Biochemist: The target is large ribosomal subunit protein uL29 from an unclassified Candidatus Micrarchaeota organism, possibly just one domain of it: MAIIRLSELKQMSDEAMQAKLAELETEIGREKGLIESTSKPANSGKCREMKKVRARIKTLLGQRGVKA

The starting nanobody, numbered sequentially along its chain, is: QVQLQESGGGLVQPGGSLRLSCAASGSISSIYEMGWYRQAPGKQREPVAISGSRGSTYYAEPVKGRFTISRDNAQNKVYLQMNSLKPEDTAVYYCWLVASGTSYSSWGQGTQVTVSS

Structure prediction before any mutation:
Amino acid sequence: MAIIRLSELKQMSDEAMQAKLAELETEIGREKGLIESTSKPANSGKCREMKKVRARIKTLLGQRGVKA
Amino acid sequence: QVQLQESGGGLVQPGGSLRLSCAASGSISSIYEMGWYRQAPGKQREPVAISGSRGSTYYAEPVKGRFTISRDNAQNKVYLQMNSLKPEDTAVYYCWLVASGTSYSSWGQGTQVTVSS
């Protein structure tokens, strides 16, 4: 099973993409904070997946001229 | 962990109508987009109709004016009213959504719609 595909993200409204982006920024930030405070490894697979979806959303919003 | 349960598919004559239903269950906090894709034999899966949480809608060009998407946010259900059905609408119809808390979308198992005399 692949993470959310670019073709699926293209079907989302700008508002829905912005909401998902905000969620991902919060969750990625939470993972970074856990690494710094606990010296434990992050859940690198999950964090990596979140970063990939974030990047895809930023690309699409940039192409649409939507300020993220 | 979102599960999607589709219903309402079947065999119908050209010009007929069907109403598809999809219920979302499981660990759900927010559904950003919910709707329907379809896949006809030998073709790629394509979007049909999609509803955003704030009422925006998308319809693929071949179904505009014939299909209507609606959502019941209280029950986490989405419906597709399909009128004036044509043989070209024959496909497996899949419920689809994007929700919070995951990097994956969710897909139903599909329900067969066959339009034939």

Structural biologist: Every structure and binding effect here is a computed estimate that experiments would have to confirm.

Biochemist: What's the effect of Tyr104→Lys in the binder's CDR3?

Structural biologist: Negative, and the predicted drop is large. Tyr104 rests against the target's Met1, Ala2, Ile3 and Glu49, and hydrogen-bonds to Glu49. The mutant has no reliable docked position, so lysine alone apparently cannot replace the ring in this setting.

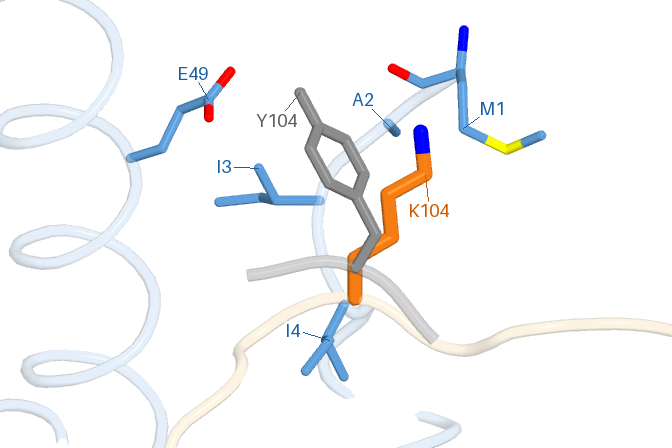
Tyr104→Lys overlaid on the parent pose near target Met1 to Ile4 and Glu49, with the old side chain gray, the new one orange and the target blue. Each close-up shows one of several predicted models, with close polar atoms joined by dashes; the text goes by what most predictions agree on, which may be fewer bonds.

Biochemist: Is Glu33→Leu in CDR1 likely to make the binder stickier?

Structural biologist: No, likely far less sticky. Glu33 touches target Met12 and Ala16 and hydrogen-bonds to Ser13, including its backbone. Leucine's side chain cannot form those bonds, which may be why the model finds no convincing complex.

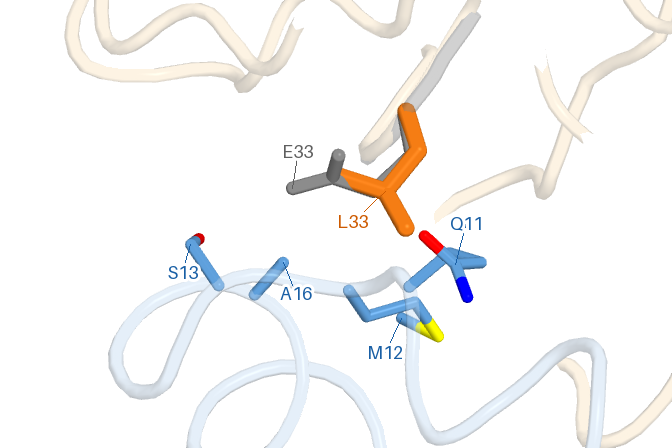
Glu33→Leu overlaid near target Gln11, Met12, Ser13 and Ala16.

Biochemist: Say what Ser105→Lys in CDR3 does to the interaction.

Structural biologist: It is predicted to loosen it greatly, leaving the docking uncertain. Ser105 hydrogen-bonds to target Glu8. Lysine offers a complementary charge, but is probably too long for that close contact.

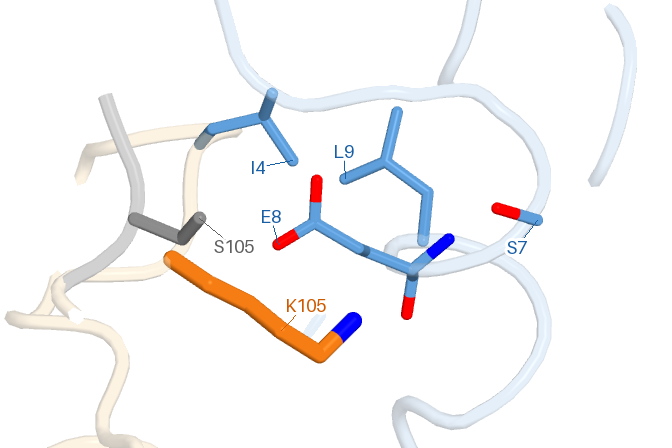
Ser105→Lys overlaid near target Ile4, Ser7, Glu8 and Leu9.

Biochemist: Is the Tyr104→Phe mutant a stronger or weaker binder than the parent sequence?

Structural biologist: Much weaker in the prediction, with no dependable pose. Phenylalanine keeps the ring but lacks the hydroxyl, suggesting that this parent relies on the hydrogen bond to target Glu49.

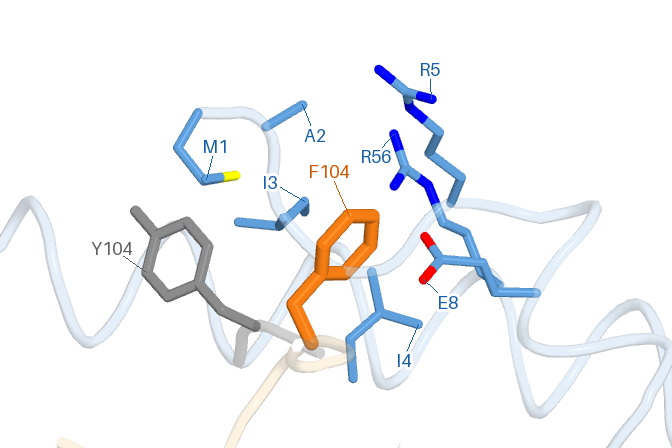
Tyr104→Phe overlaid near target Met1 to Arg5, Glu8 and Arg56.

Biochemist: What's the effect of Ser53→Arg and Tyr58→Lys in CDR2, together with Tyr104→Lys?

Structural biologist: Positive, by prediction, and this becomes the parent sequence. Ser53 has no stable contact, whereas Arg53 forms a salt bridge with target Glu15. Tyr58 only grazes target Gln11, while Lys58 hydrogen-bonds to the backbone of Lys10, although it sits near the target's like-charged Arg64. Lys104 keeps only the contact with target Ala2.

Since Tyr104→Lys does badly alone, the CDR2 pair plausibly compensates, but neither member can be credited individually.

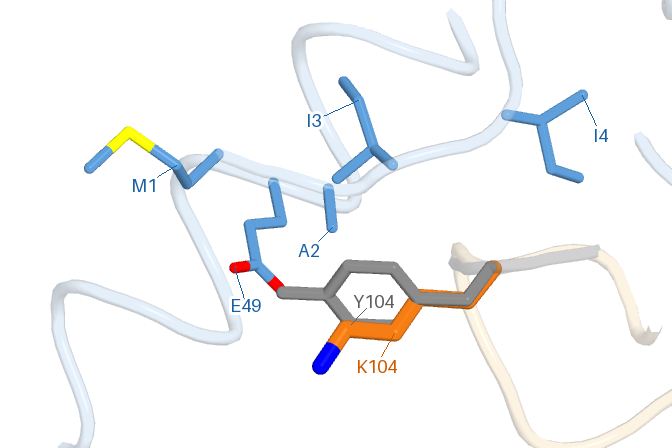
Tyr104→Lys near target Met1 to Ile4 and Glu49.

Biochemist: Is Ser103→Met in CDR3 likely to make the binder stickier?

Structural biologist: No, likely far less sticky. Ser103 makes a backbone-to-backbone hydrogen bond with target Ile4 and lies against Glu49. The mutant fails to dock convincingly, perhaps because a long side chain cannot fit while the backbones stay paired.

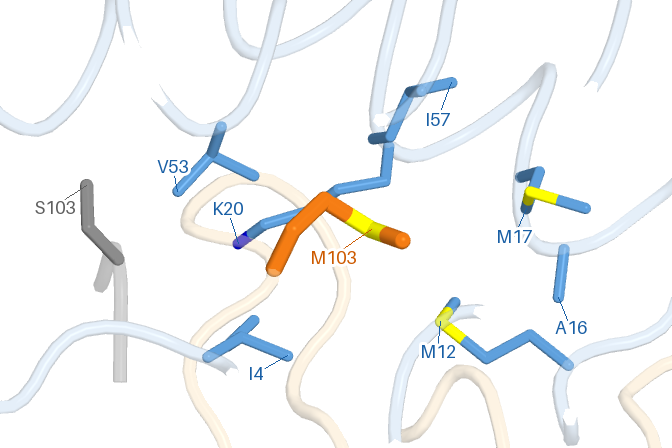
Ser103→Met overlaid near target Ile4, Met12, Lys20, Val53 and Ile57.

Biochemist: Say what Val98→Ile in CDR3 does to the interaction.

Structural biologist: It loosens it in the model. Both side chains nestle against target Ile4 and Met12, so the contacts don't explain the loss.

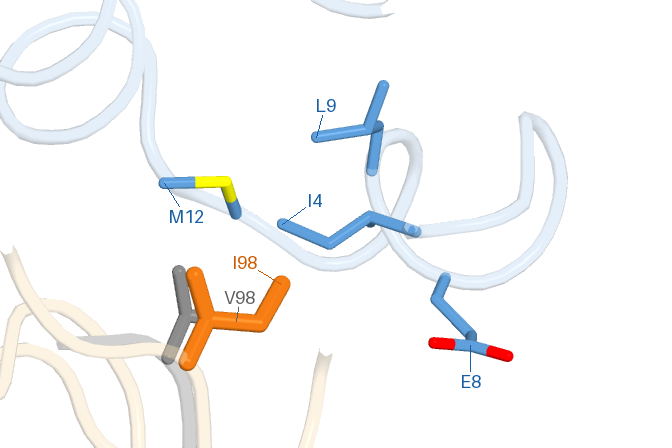
Val98→Ile near target Ile4, Glu8, Leu9 and Met12.

Biochemist: With Tyr32→Arg in CDR1, Arg53→Tyr and Ser103→Thr, is the mutant stronger or weaker?

Structural biologist: Predicted to be much weaker, with no trustworthy pose. In the parent, Tyr32 lies over target Ala19 and Lys20 and hydrogen-bonds to Glu23, Arg53 pairs with Glu15, and Ser103 bonds to the Ile4 backbone. All these sites change together, so no single mutation takes the blame.

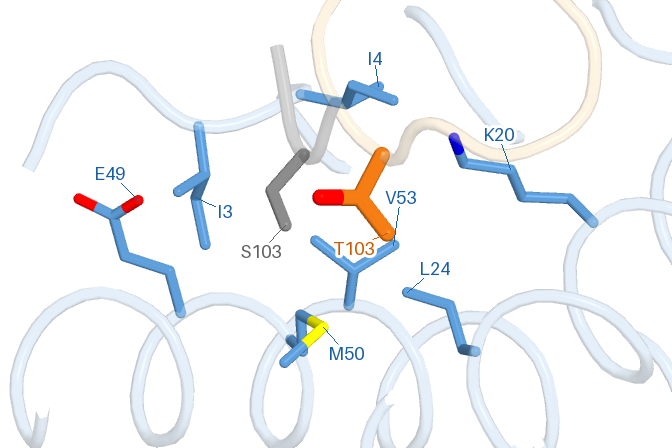
Ser103→Thr overlaid near target Ile3, Ile4, Glu49, Met50 and Val53.

Biochemist: What's the effect of Tyr32→Ala with Trp96→Gln and Ser105→Val in CDR3?

Structural biologist: Strongly negative in the prediction, and the docking is unresolved. Alanine removes the ring lying on the target's Ala19 and Lys20. Trp96 and Ser105 both hydrogen-bond to target Glu8; glutamine lacks tryptophan's broad surface, and valine has no hydroxyl. Any of these could contribute.

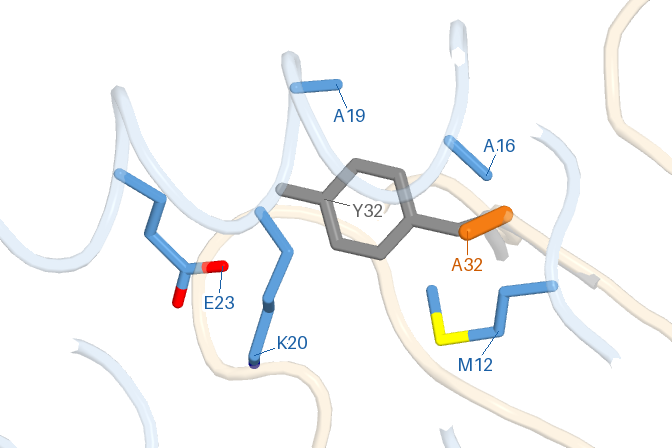
Tyr32→Ala overlaid near target Ala16, Ala19, Lys20 and Glu23.

Biochemist: Are Arg54→Asn in CDR2 and Gly101→Ala and Ser103→Asn in CDR3 likely to make it stickier?

Structural biologist: No, likely far less sticky, and no clear pose emerges. Arg54 leans on target Glu15, while Gly101 and Ser103 bond through their backbones to target Glu23 and Ile4. The new side chains might distort CDR3, though the effects cannot be separated.

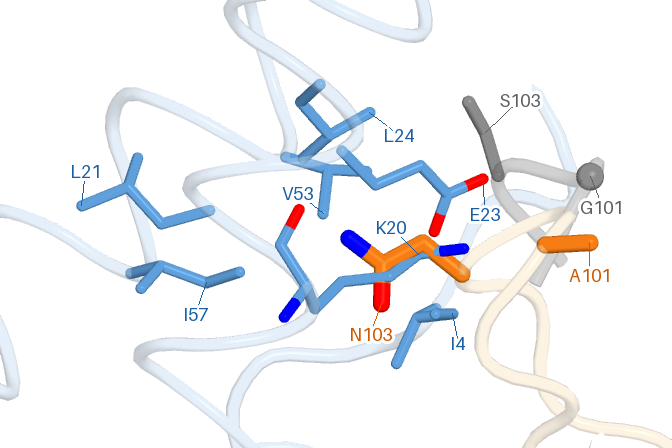
Ser103→Asn and Gly101→Ala overlaid near target Ile4, Lys20, Glu23 and Leu24.

Biochemist: Say what Ser100→Met in CDR3 does to the interaction.

Structural biologist: It is expected to loosen it greatly. Ser100 just brushes target Lys20 and Glu23, while methionine settles against Glu23. That added contact doesn't account for the drop.

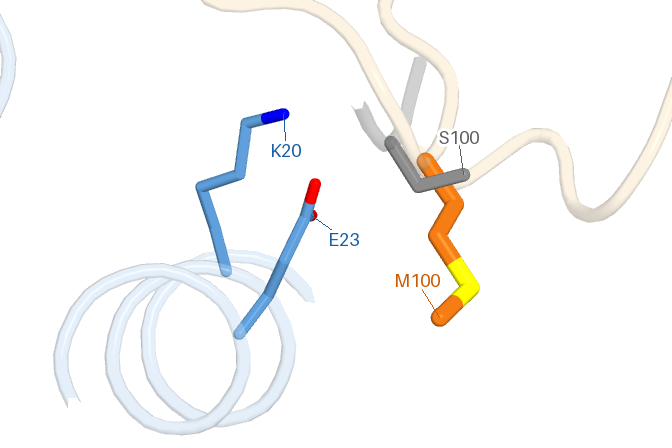
Ser100→Met near target Lys20 and Glu23.

Biochemist: Is the Ser105→Thr mutant stronger or weaker than the parent sequence?

Structural biologist: Much weaker, as modelled, with no settled binding position. Threonine keeps a hydroxyl that could bond to target Glu8, so its extra methyl group may crowd the site or misalign that bond.

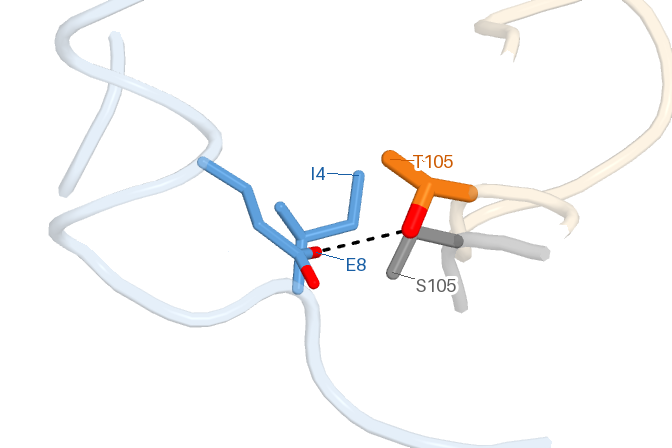
Ser105→Thr near target Ile4 and Glu8.

Biochemist: What's the effect of Trp96→Phe?

Structural biologist: Negative, by a wide predicted margin. Trp96 presses against target Glu8 and hydrogen-bonds to it, whereas phenylalanine, lacking the indole NH, holds no lasting contact. The binder shifts: Ser56 and Thr102 gain hydrogen bonds to target Glu15 and Lys20, but Glu33 loses its packing on Met12, and Pro47 and Ile50 leave Gln11. Tryptophan seems to help set the whole orientation.

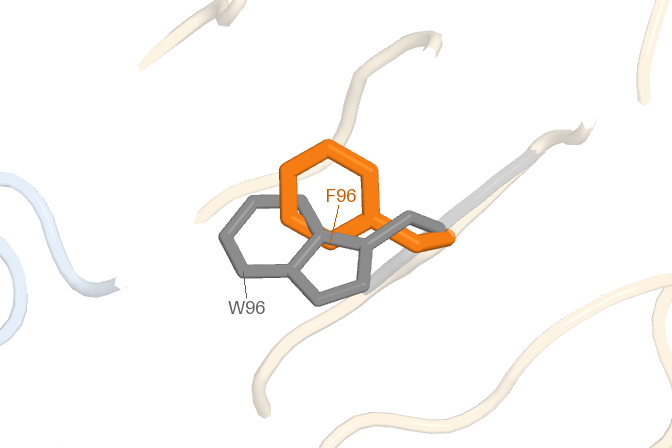
Trp96→Phe with the parent binder overlaid on the mutant's pose and no target residue close enough to draw.

Biochemist: Is Ile50→Leu in CDR2, with Gly101→Tyr and Ser103→Leu, likely to make it stickier?

Structural biologist: No, likely far less sticky, with no credible complex. Ile50 contacts target Gln11, and the other mutations add bulk where the binder's backbone meets target Glu23 and Ile4. Crowding is plausible, but cannot be pinned on one position.

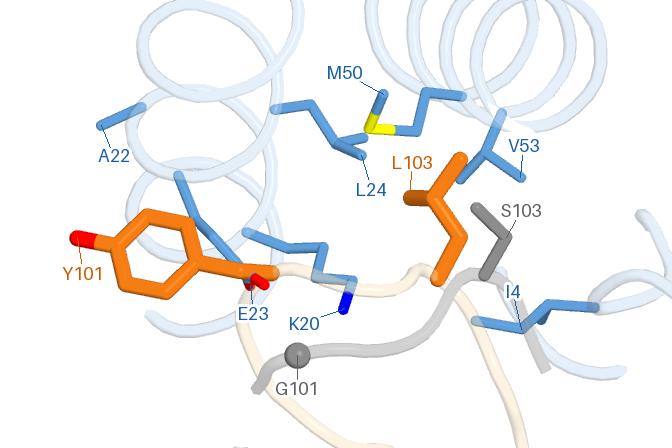
Ser103→Leu and Gly101→Tyr overlaid near target Ile4, Lys20, Glu23, Leu24 and Val53.

Biochemist: Say what Trp96→Ala does to the interaction.

Structural biologist: The prediction is a severe loosening, with no well-defined pose. Alanine offers target Glu8 neither the hydrogen bond nor the broad ring. Taken with phenylalanine, this suggests the site needs both size and a donor.

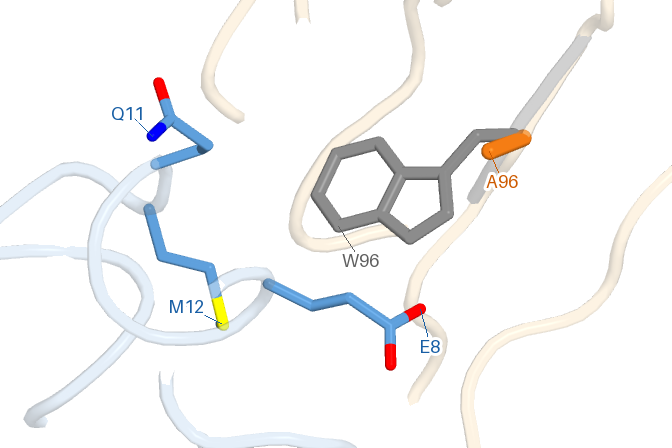
Trp96→Ala overlaid near target Glu8, Gln11 and Met12.

Biochemist: Is the Ser103→Val mutant stronger or weaker?

Structural biologist: Stronger, by prediction, and it becomes the parent sequence. Valine keeps serine's backbone bond to target Ile4 and its contact with Glu49, and adds packing against Ile3, Met50 and Val53. The binder's Tyr32 also reaches target Ala16. A compact, branched side chain seems to fill this hydrophobic patch where the longer methionine does not fit.

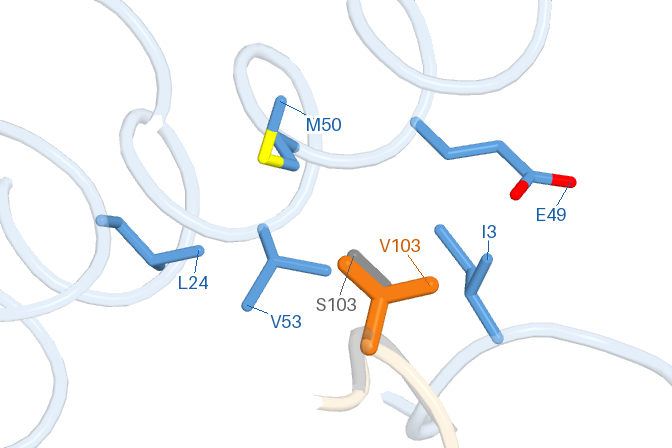
Ser103→Val near target Ile3, Leu24, Glu49, Met50 and Val53.

Biochemist: What's the effect of Ser105→Asn?

Structural biologist: Sharply negative in the model. Asparagine keeps the hydrogen bond to target Glu8, packs against it and bonds to the Ala2 backbone, which binder Lys104 also comes alongside. But serine's contact with target Ile4 goes, as do Tyr32's with Ala16 and the salt bridge from Arg53 to Glu15. Accommodating the larger residue may pull other parts of the interface out of place.

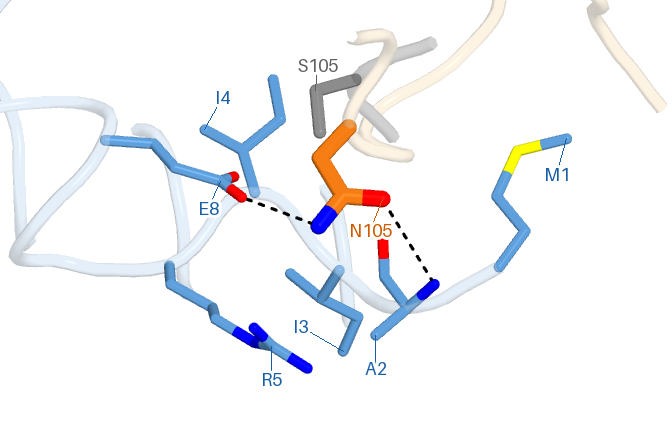
Ser105→Asn near target Met1 to Arg5 and Glu8.

Biochemist: Is Ser56→Leu in CDR2 likely to make it stickier?

Structural biologist: No, likely less sticky. Either residue only skims target Ser13. Binder Lys104 gains a salt bridge with target Glu49, but Tyr32 loses Ala16 and Lys58 loses a hydrogen bond to Gln11, so the cost may be indirect.

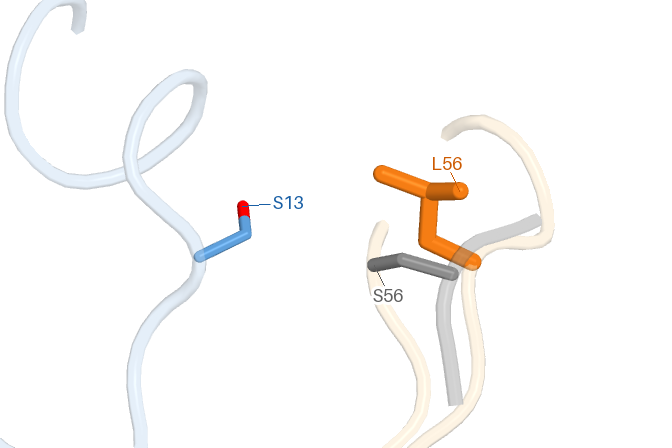
Ser56→Leu near target Ser13.

Biochemist: Say what Glu33→Asp does to the interaction.

Structural biologist: It is predicted to tighten it, and the mutation is kept. Aspartate preserves the hydrogen bonds to target Ser13 and the contact with Ala16, and now packs against Ser13 rather than Met12. Binder Trp96 picks up Met12, while Ile50 lets go of Gln11. The shorter side chain may hold the same polar anchor more snugly, an anchor leucine cannot supply.

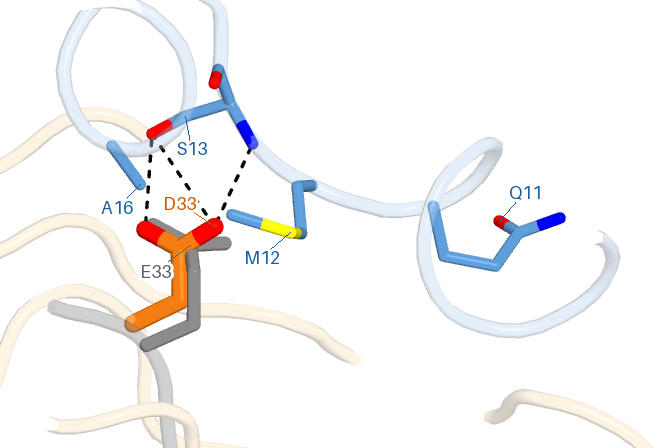
Glu33→Asp near target Gln11, Met12, Ser13 and Ala16.

Biochemist: Which design is best overall?

Structural biologist: That last mutant, carrying Glu33→Asp, Ser53→Arg, Tyr58→Lys, Ser103→Val and Tyr104→Lys. It is predicted to bind far better than the starting nanobody, with a confidently modelled interface. Its sequence is: QVQLQESGGGLVQPGGSLRLSCAASGSISSIYDMGWYRQAPGKQREPVAISGRRGSTKYAEPVKGRFTISRDNAQNKVYLQMNSLKPEDTAVYYCWLVASGTVKSSWGQGTQVTVSS

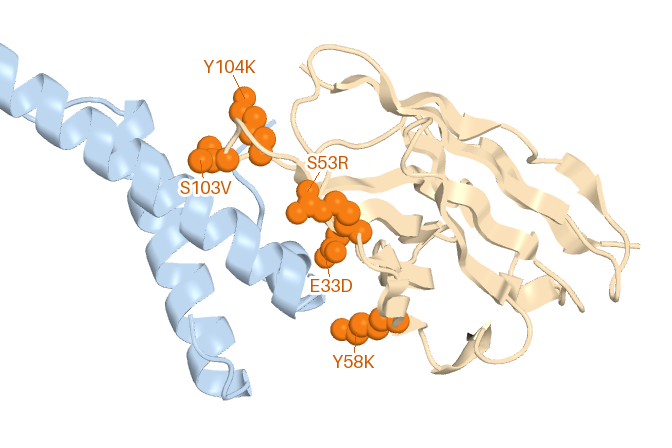
The final complex, with the target pale blue, the binder pale orange and side chains that differ from the start as orange spheres.

Biochemist: What does this target want from a binder?

Structural biologist: The predictions favor hydrogen-bond donors around target Glu8, supplied by the binder's Trp96, Ser105 and framework Trp107. They favor a compact hydrophobic residue at binder position 103, facing target Ile3, Met50 and Val53 with its backbone paired to Ile4, and valine at 98 against Met12. A short acidic side chain at 33 suits target Ser13, while Tyr32 and the backbone of binder residues 99, 101 and 102 hold the helix around Lys20 and Glu23.

Basic residues at binder positions 53 and 58 are favored as a set with Lys104, which ends up against target Met1. Lys58 bonds to target Gln11 in the final model, though Arg53's salt bridge is no longer evident.

The predictions argue against enlarging Ser105, replacing Trp96, removing the carboxylate at 33, changing Tyr104 on its own, or putting long hydrophobic side chains at 56, 100 or 103. Extra contacts at one position seem to help only when the rest of the interface stays largely in place.